# Substitutions in a minibinder against a Streptomyces activator domain protein

The target, from a Streptomyces bacterial transcriptional activator domain-containing protein: MLISDGRGRLRVLVMLALNRSGRQADALAVYLRLAARLTHETGNHAYEQLVSLLLSVRDCHHRLGTPDDFTTYVTDLRAAQKRKRNLMRLMEEHGL

The starting minibinder, 84 residues long: PAEELIDEALELISEGRLEEAAEVILRIFEILKKTKPNPAEAMVDFLEIAEDLAFKVEEAGGDKKKIKKAAKEAKKKMLKVVNN

Structure prediction before any mutation:
């Protein structure tokens, strides 16, 4: 579930194609790198994009059978980003 | 070879055929997996170049001269990602 307003349409199509082909590990690696780049940005738009990616990361971990890895990842991300109060609120709203 | 796939992807993006372009990009990603020490970083770099082109094509509103210029610039960047 990636939120896009037209600029991100090709990105969404590529990521959907990776997931449909059963390449969840490849998709996960790309999602994690995009998420890492977004953690260097501020503003609610970047936070909404990051939360959308985190939901995709959760789905990939679920399909890979590695939910504990996702829990660790989110815990570490929360610790690193705790000063971004709007991000923390947005993550809580989505069950992250 | 990567250059032929890049030319194909650029043509499809320039024509707004983004679903077809995404499939060609997946084939480029297979090359990146085999050739790059950090494939995910290369894939993200490539995807950002492709996304920027798609935006510029939409922004050009059918102006073929602007589209060709943007595609040429994107190709240069994409080859750098693949070859470096």
């Amino acid at each position: 579930m990636l939120i896009s307003d037209g600029r991100g349409r090709l990105r969404v199509l590529v990521m959907l194609a990776l997931n449909r082909s059963g390449r969840q590990a490849d998709a996960l690696a790309v999602y994690l790198r995009l998420a890492a780049r977004l953690t260097h940005e501020t503003g609610n738009h970047a936070y909404e994009q990051l939360v959308s990616l985190l939901l995709s990361v959760r789905d990939c971990h679920h399909r890979l059978g590695t939910p504990d890895d996702f829990t660790t990842y989110v815990t570490d991300l929360r610790a690193a980003q705790k000063r971004k109060r709007n991000l923390m609120r947005l993550m809580e709203e989505h069950g992250l | 070879p990567a250059e032929e796939l890049i030319d194909e992807a650029l043509e499809l993006i320039s024509e707004g055929r983004l679903e077809e372009a995404a499939e060609v990009i997946l084939r480029i990603f297979e090359i990146l997996k085999k050739t790059k020490p950090n494939p995910a970083e290369a894939m993200v770099d490539f995807l950002e170049i492709a996304e920027d082109l798609a935006f510029k094509v939409e922004e050009a509103g059918g102006d073929k001269k602007k589209i060709k210029k943007a595609a040429k610039e994107a190709k240069k960047k994409m080859l750098k990602v693949v070859n470096n």

The site is mostly helical. Target L10, L13, V14, A17, L18, A29, V30 and L34 form a nonpolar surface, accompanied by target D26 and many arginines, including target R11, R23, R33 and R37. The binder meets it mainly with helices 2 and 3. Below, target residues are always marked as such, and all others are the binder's.

Every structure and every effect of a substitution described here is predicted by computation, not measured. Each trial modifies the current lead, initially the starting design.

## L26E+K33A+D45K

Problem: What follows from altering charge at three interface positions with L26E+K33A+D45K?

Solution: The variant ranks worse and has no reliable pose. In the current lead, L26 rests on target A17 and L18, K33 pairs with target D26, and D45 with target R37. Putting charge on a nonpolar patch or giving up either salt bridge could be responsible.

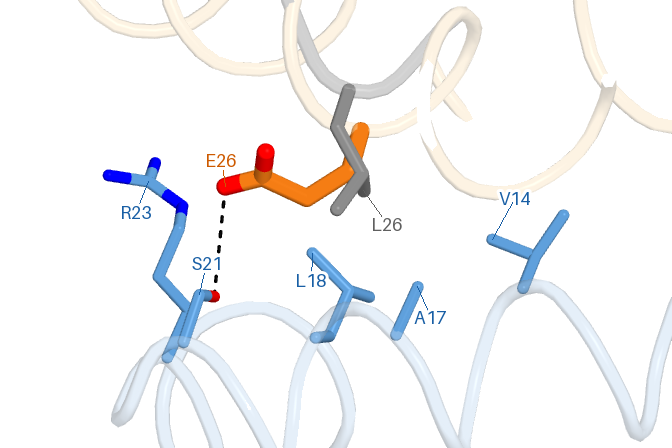
L26E, with the old side chain gray, the new one orange, and target V14, A17, L18 and R23 blue. In every panel, a dashed line is a polar contact in that particular model; some don't hold up in repeat predictions, and the text doesn't count them.

## F29W+K33R+E51M

Problem: How does F29W+K33R+E51M fare, with a larger ring, a different base and one acid fewer?

Solution: It ranks about the same and is not kept. W29 leaves target V14, retains target L18 and reaches target D26 and V30. The new arginine preserves the bridge to target D26. M51 lies against target R7 and R11 without glutamate's hydrogen bonds to the target backbone. Gains and losses may cancel.

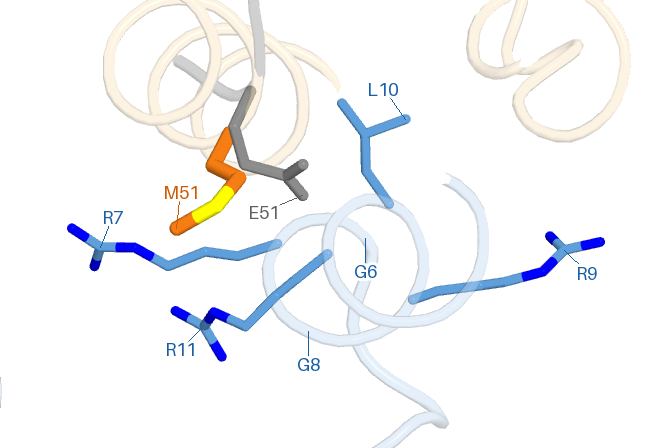
E51M beside target G6 through R11.

## L18R

Problem: Does L18R, which adds a positive charge to helix 2, make a difference?

Solution: The ranking is essentially unchanged, so the current lead stays. Leucine leans on target R9, whereas arginine only grazes target G6, R9, L10 and L13. The original contact probably contributes little.

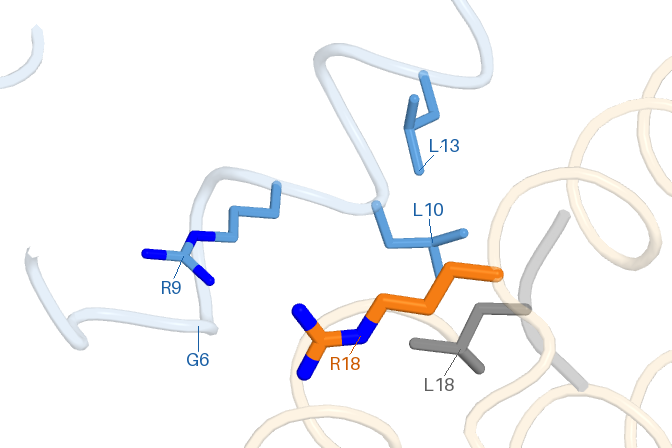
Binder L18R near target G6, R9, L10 and L13.

## E19N+D45P+L47F

Problem: What does E19N+D45P+L47F do across the two contact helices?

Solution: It gives a poorer predicted binder whose placement is uncertain. Previously E19 touches target L13, D45 bridges to target R37, and L47 fits against target R11 and V14. Proline may disrupt helix 3 and phenylalanine may crowd its neighbors, but the effects cannot be separated.

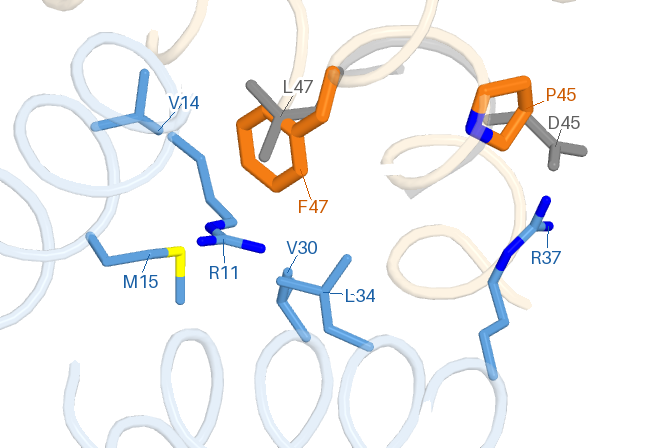
L47F and D45P with target R11, V14, L34 and R37.

## K33I+L47D+E48L

Problem: Suppose K33I+L47D+E48L swaps charged and nonpolar character. What then?

Solution: The design ranks far worse, with no dependable model of the complex. The substitutions remove the side chains that pair with target D26 and R37, and put an acid where L47 covers target V14. Each is a plausible cost.

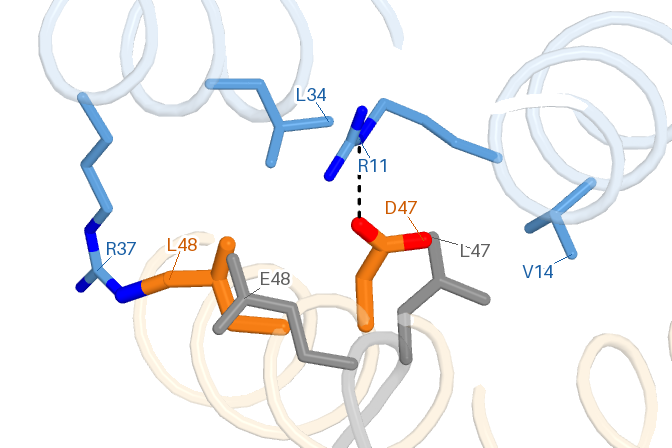
L47D and E48L with target R11, V14, L34 and R37.

## A22Q+A40S+E51R

Problem: How does the interface respond to A22Q+A40S+E51R?

Solution: The set is predicted to destabilize the complex greatly, and no clear pose emerges. A22 normally nestles against target L13 and V14, and A40 against target A29, where larger polar groups may fit badly. Arginine also cannot accept backbone hydrogen bonds as E51 does from target G8, R9 and R11.

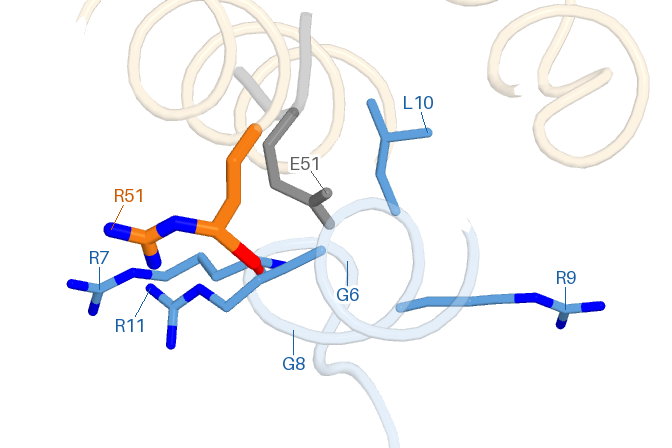
E51R alongside target G6 through R11.

## F29V+A50M+E58H

Problem: What comes of changing one central and two peripheral residues with F29V+A50M+E58H?

Solution: This is a poorer predicted binder, and its contacts are unresolved. In the current lead, A50 and E58 merely brush target L10 and G6, respectively, while F29 covers target V14 and L18. Losing that ring is a reasonable suspect, though it is not isolated here.

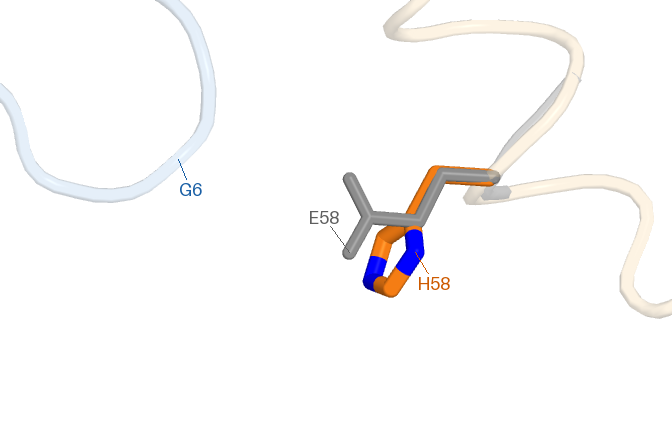
E58H near target G6, with the variant laid onto the earlier design's pose.

## N38D

Problem: Does turning a loop amide into an acid, N38D, matter?

Solution: It ranks better and becomes the current lead. N38 has no steady partner, but D38 forms a salt bridge with target R33, which likely explains the gain. Elsewhere, L26 picks up target V14 and E51 loses its packing against target R7.

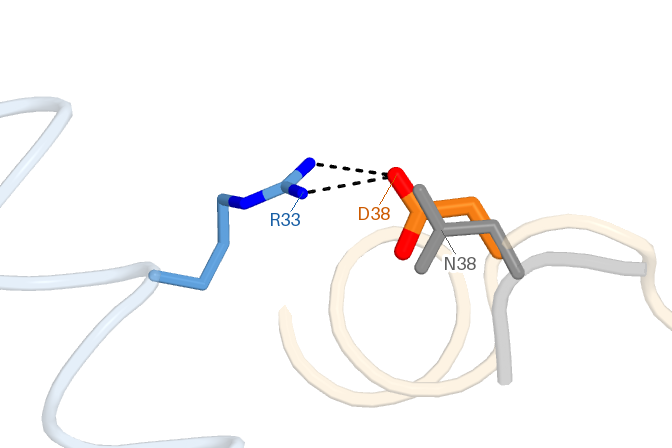
N38D and target R33.

## L26V+E30D

Problem: What happens when L26V+E30D shortens two side chains on helix 2?

Solution: The result is a comparable predicted binder and is set aside. V26 keeps target L18 but loses target V14, A17 and a backbone hydrogen bond to target R23. D30 still pairs with target R23 and no longer sits near the like charge of target D26, perhaps offsetting those losses.

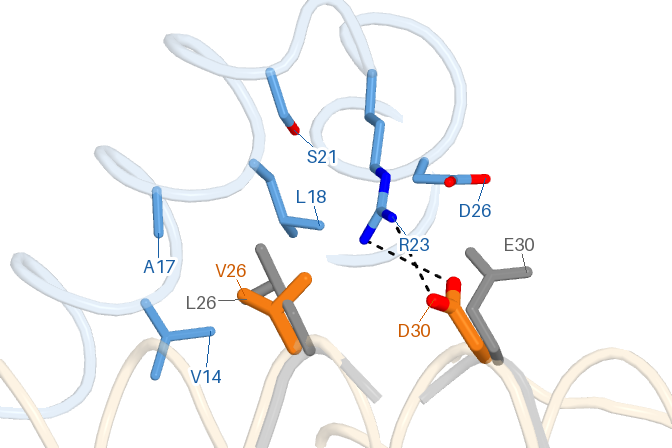
L26V and E30D with target V14, A17, L18, R23 and D26.

## I13D+L47W+E51Y

Problem: Where does I13D+L47W+E51Y rank, with a new acid and two aromatics?

Solution: It ranks far worse and cannot be placed with confidence. I13, on helix 1, ordinarily meets target L10, an unpromising partner for aspartate. The rings may also crowd target R11, which L47 touches and E51 pairs with in the current lead.

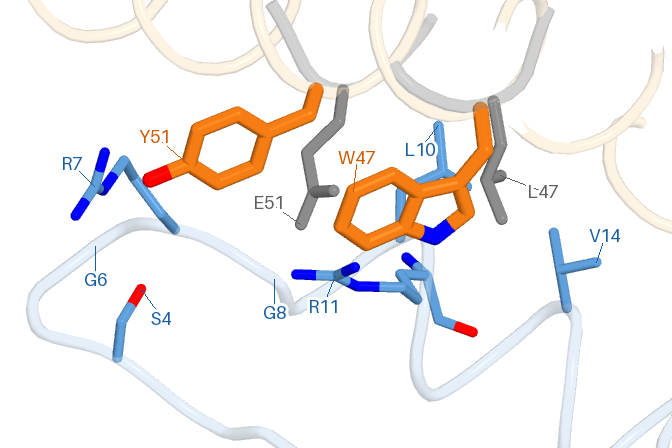
E51Y and L47W, overlaid on the earlier design's pose, near target G8, L10, R11 and V14.

## E19V+E23L+E30D

Problem: What is the effect of replacing three helix 2 glutamates through E19V+E23L+E30D?

Solution: The combination is predicted to stabilize the complex and is carried forward. V19 keeps the contact with target L13, now as a nonpolar partner. L23 gives up a bridge to target R20 and only skims target A17. D30 holds target R23 while avoiding target D26, and E51 gains a hydrogen bond to the backbone of target L10. Better nonpolar matching and less repulsion may both help, but no single substitution can take the credit.

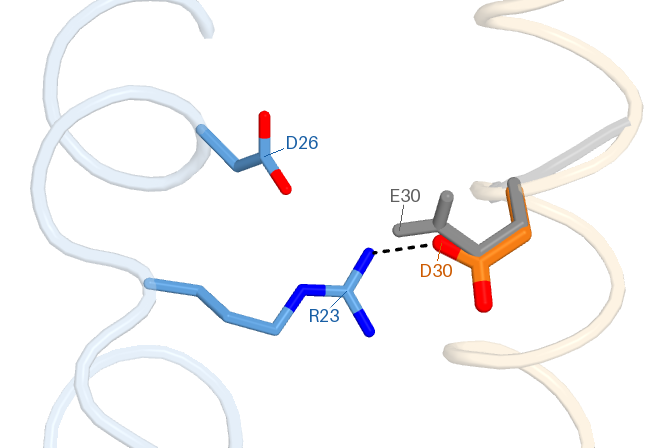
E30D with target R23 and D26.

## K33A

Problem: K33 lies near both an opposite and a like charge. Which way does K33A tip the balance?

Solution: The variant is a far poorer predicted binder. Lysine packs against target D26 and forms a salt bridge with it, while alanine makes no lasting contact. That pairing appears to outweigh any repulsion from target R23.

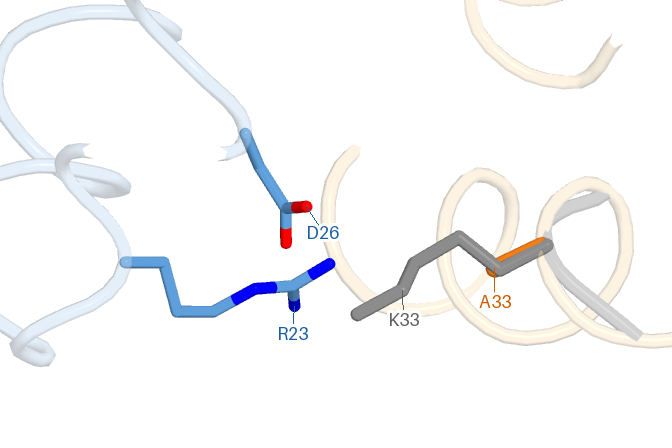
K33A beside target R23 and D26.

## K33H+V44E+E51V

Problem: What results when K33H+V44E+E51V redistributes the interface charges?

Solution: The design ranks far worse. H33 offers target D26 a hydrogen bond in place of a salt bridge. E44 pairs with target R33 and R37 but abandons target V30 and L34, while D38 and E41 lose target R33. V51 forfeits the hydrogen bonds to the target backbone. The new salt bridges apparently fail to cover these losses.

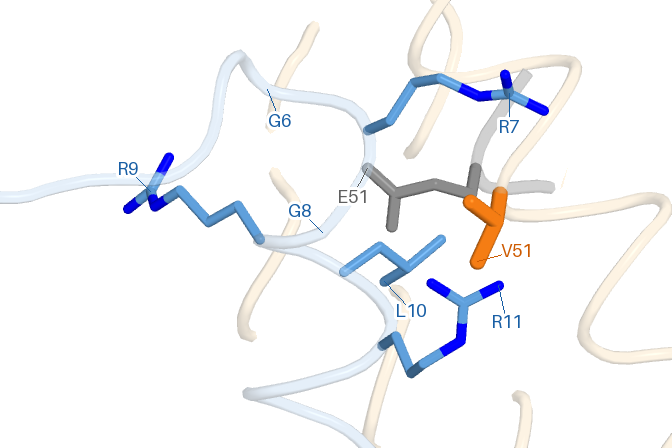
E51V next to target G6 through R11.

## F29N

Problem: How does a small polar residue compare with an aromatic one in F29N?

Solution: It is predicted to destabilize the complex. Phenylalanine sits on target V14 and L18, whereas asparagine scarcely reaches target L18 and D26. Lost hydrophobic packing is the likely cause.

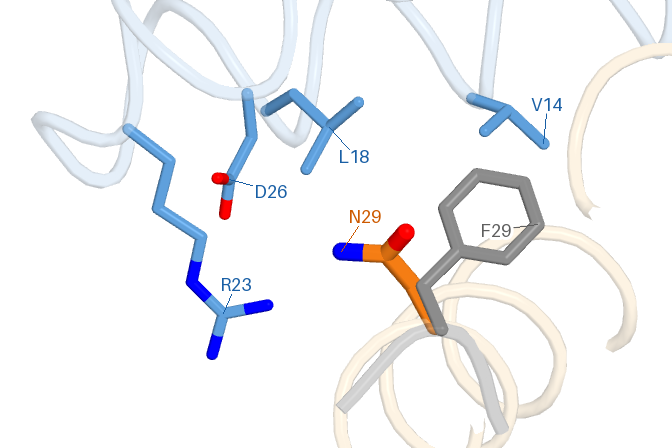
F29N among target V14, L18, R23 and D26.

## L26V+D38N

Problem: What does L26V+D38N do, trimming helix 2 while restoring the loop asparagine?

Solution: It yields a better predicted binder, which becomes the current lead. V26 retains only target L18, and N38 drops the bridge to target R33. F29 shifts from target V14 toward target D26 and V30, and A40 replaces V44 against target V30. This repacking may help, but the contacts do not readily explain the result: D38 helps in an earlier design, and a similar shift with L26V+E30D brings no gain. The surrounding sequence seems to matter.

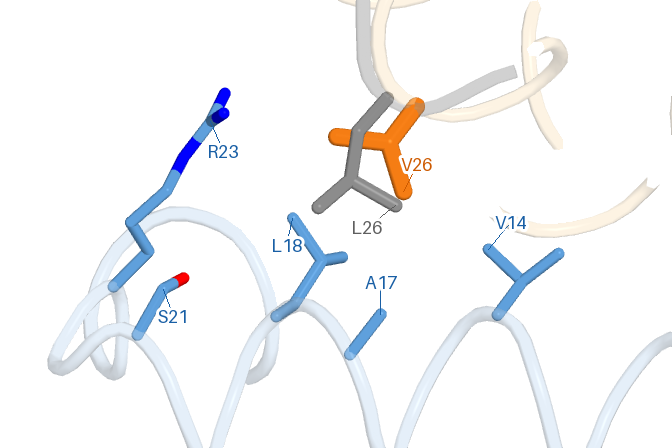
L26V with target V14, A17, L18 and R23.

## E51L+D52S

Problem: What follows when E51L+D52S removes adjacent acids from helix 3?

Solution: The pair ranks far worse. L51 touches target R7, L10 and R11, but lacks glutamate's salt bridge and backbone hydrogen bond to target R11. Position 52 has no steady target contact either way, so suspicion falls mainly on E51L.

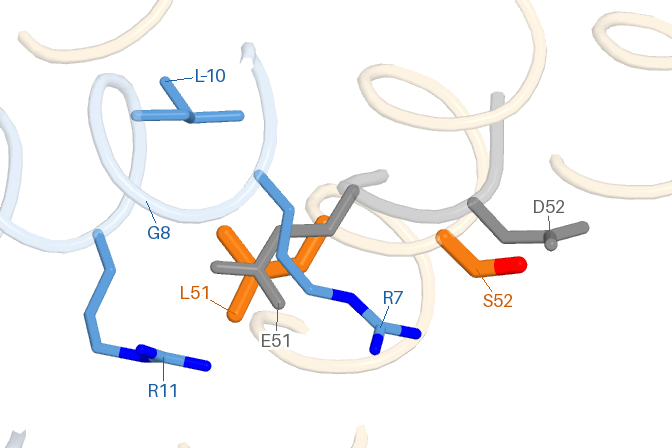
E51L and D52S near target R7, G8, L10 and R11.

## A21S+A40R

Problem: How does the design fare when A21S+A40R replaces two alanines?

Solution: It is a much poorer predicted binder, without a trustworthy pose. A21 hardly meets target L10, but A40 tucks against target A29 and V30. An arginine there could be too large, and could be repelled by target R33.

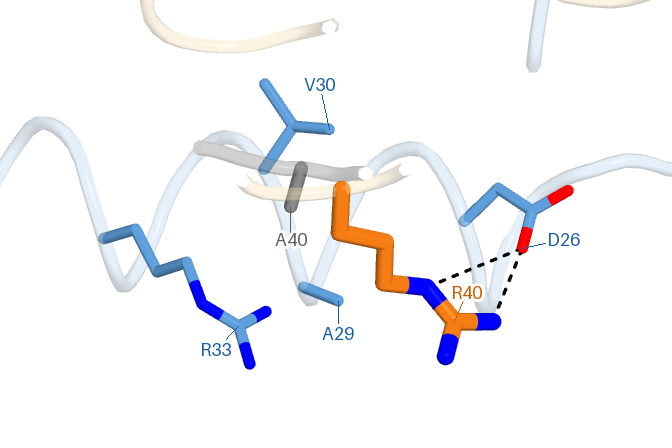
A40R with target D26, A29, V30 and R33.

## A40W+A50Y

Problem: And if two alanines become aromatic, as in A40W+A50Y?

Solution: This is predicted to destabilize the complex strongly. W40 keeps target A29 and trades target V30 for target R33, while Y50 settles on target L10. Meanwhile F29 loses target L18 and L47 loses target R11, suggesting that the added bulk disturbs existing packing.

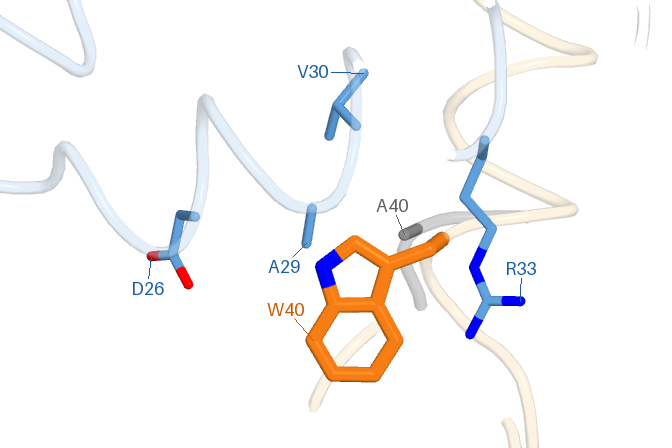
A40W beside target D26, A29, V30 and R33.

## E51I

Problem: What does a branched nonpolar side chain do in the single substitution E51I?

Solution: It ranks far worse. Isoleucine lies against target R7 and R11 but loses the salt bridge and backbone hydrogen bond to the latter, and F29 slips back toward target V14. Those polar contacts probably matter here. The earlier tolerance of E51M may reflect methionine's flexibility or its companion substitutions.

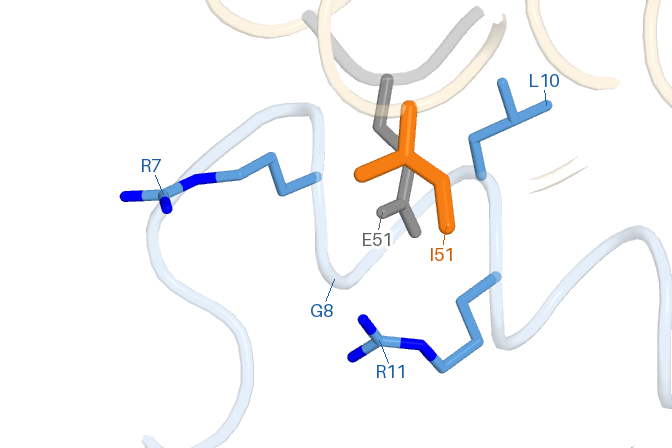
E51I with target R7, G8, L10 and R11.

## What this target wants from a binder

The best design overall carries E19V+E23L+L26V+E30D: PAEELIDEALELISEGRLVEAALVIVRIFDILKKTKPNPAEAMVDFLEIAEDLAFKVEEAGGDKKKIKKAAKEAKKKMLKVVNN

It ranks far better than the start, and its interface is predicted with confidence.

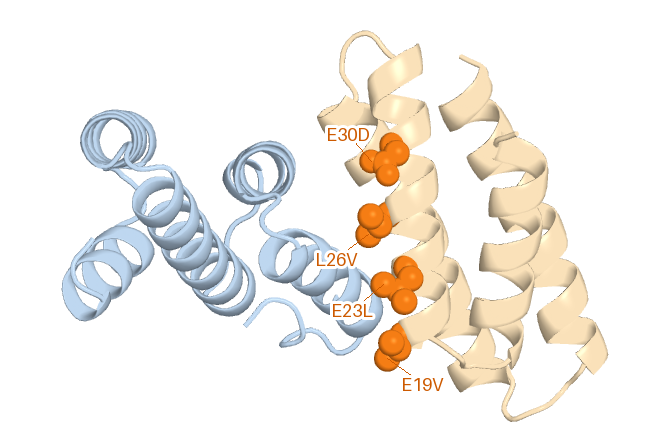
The whole final complex, with the target pale blue, the binder pale orange, and side chains that differ from the start as orange spheres.

The predictions favor a nonpolar center. I13, V19, A22, I25 and L47 cover target L10, L13 and V14, while V26 and F29 meet target L18, and A40, M43 and V44 cover target A29, V30 and L34. Position 29 appears to want an aromatic ring. Alanine looks safest at positions 22 and 40, although that evidence comes from combined substitutions.

Around this center, the predictions favor well-placed charges. Single substitutions support K33 against target D26 and E51 against target R11, while D30 pairs with target R23, and D45 and E48 with target R37. Binder position 18 tolerates arginine, and an acid at position 38 helps in one setting but is dispensable in the best design. The predictions disfavor removing the base at position 33, branched nonpolar residues at position 51 and a small polar residue at position 29, as well as combinations that put acids into the nonpolar center or bulk at position 40.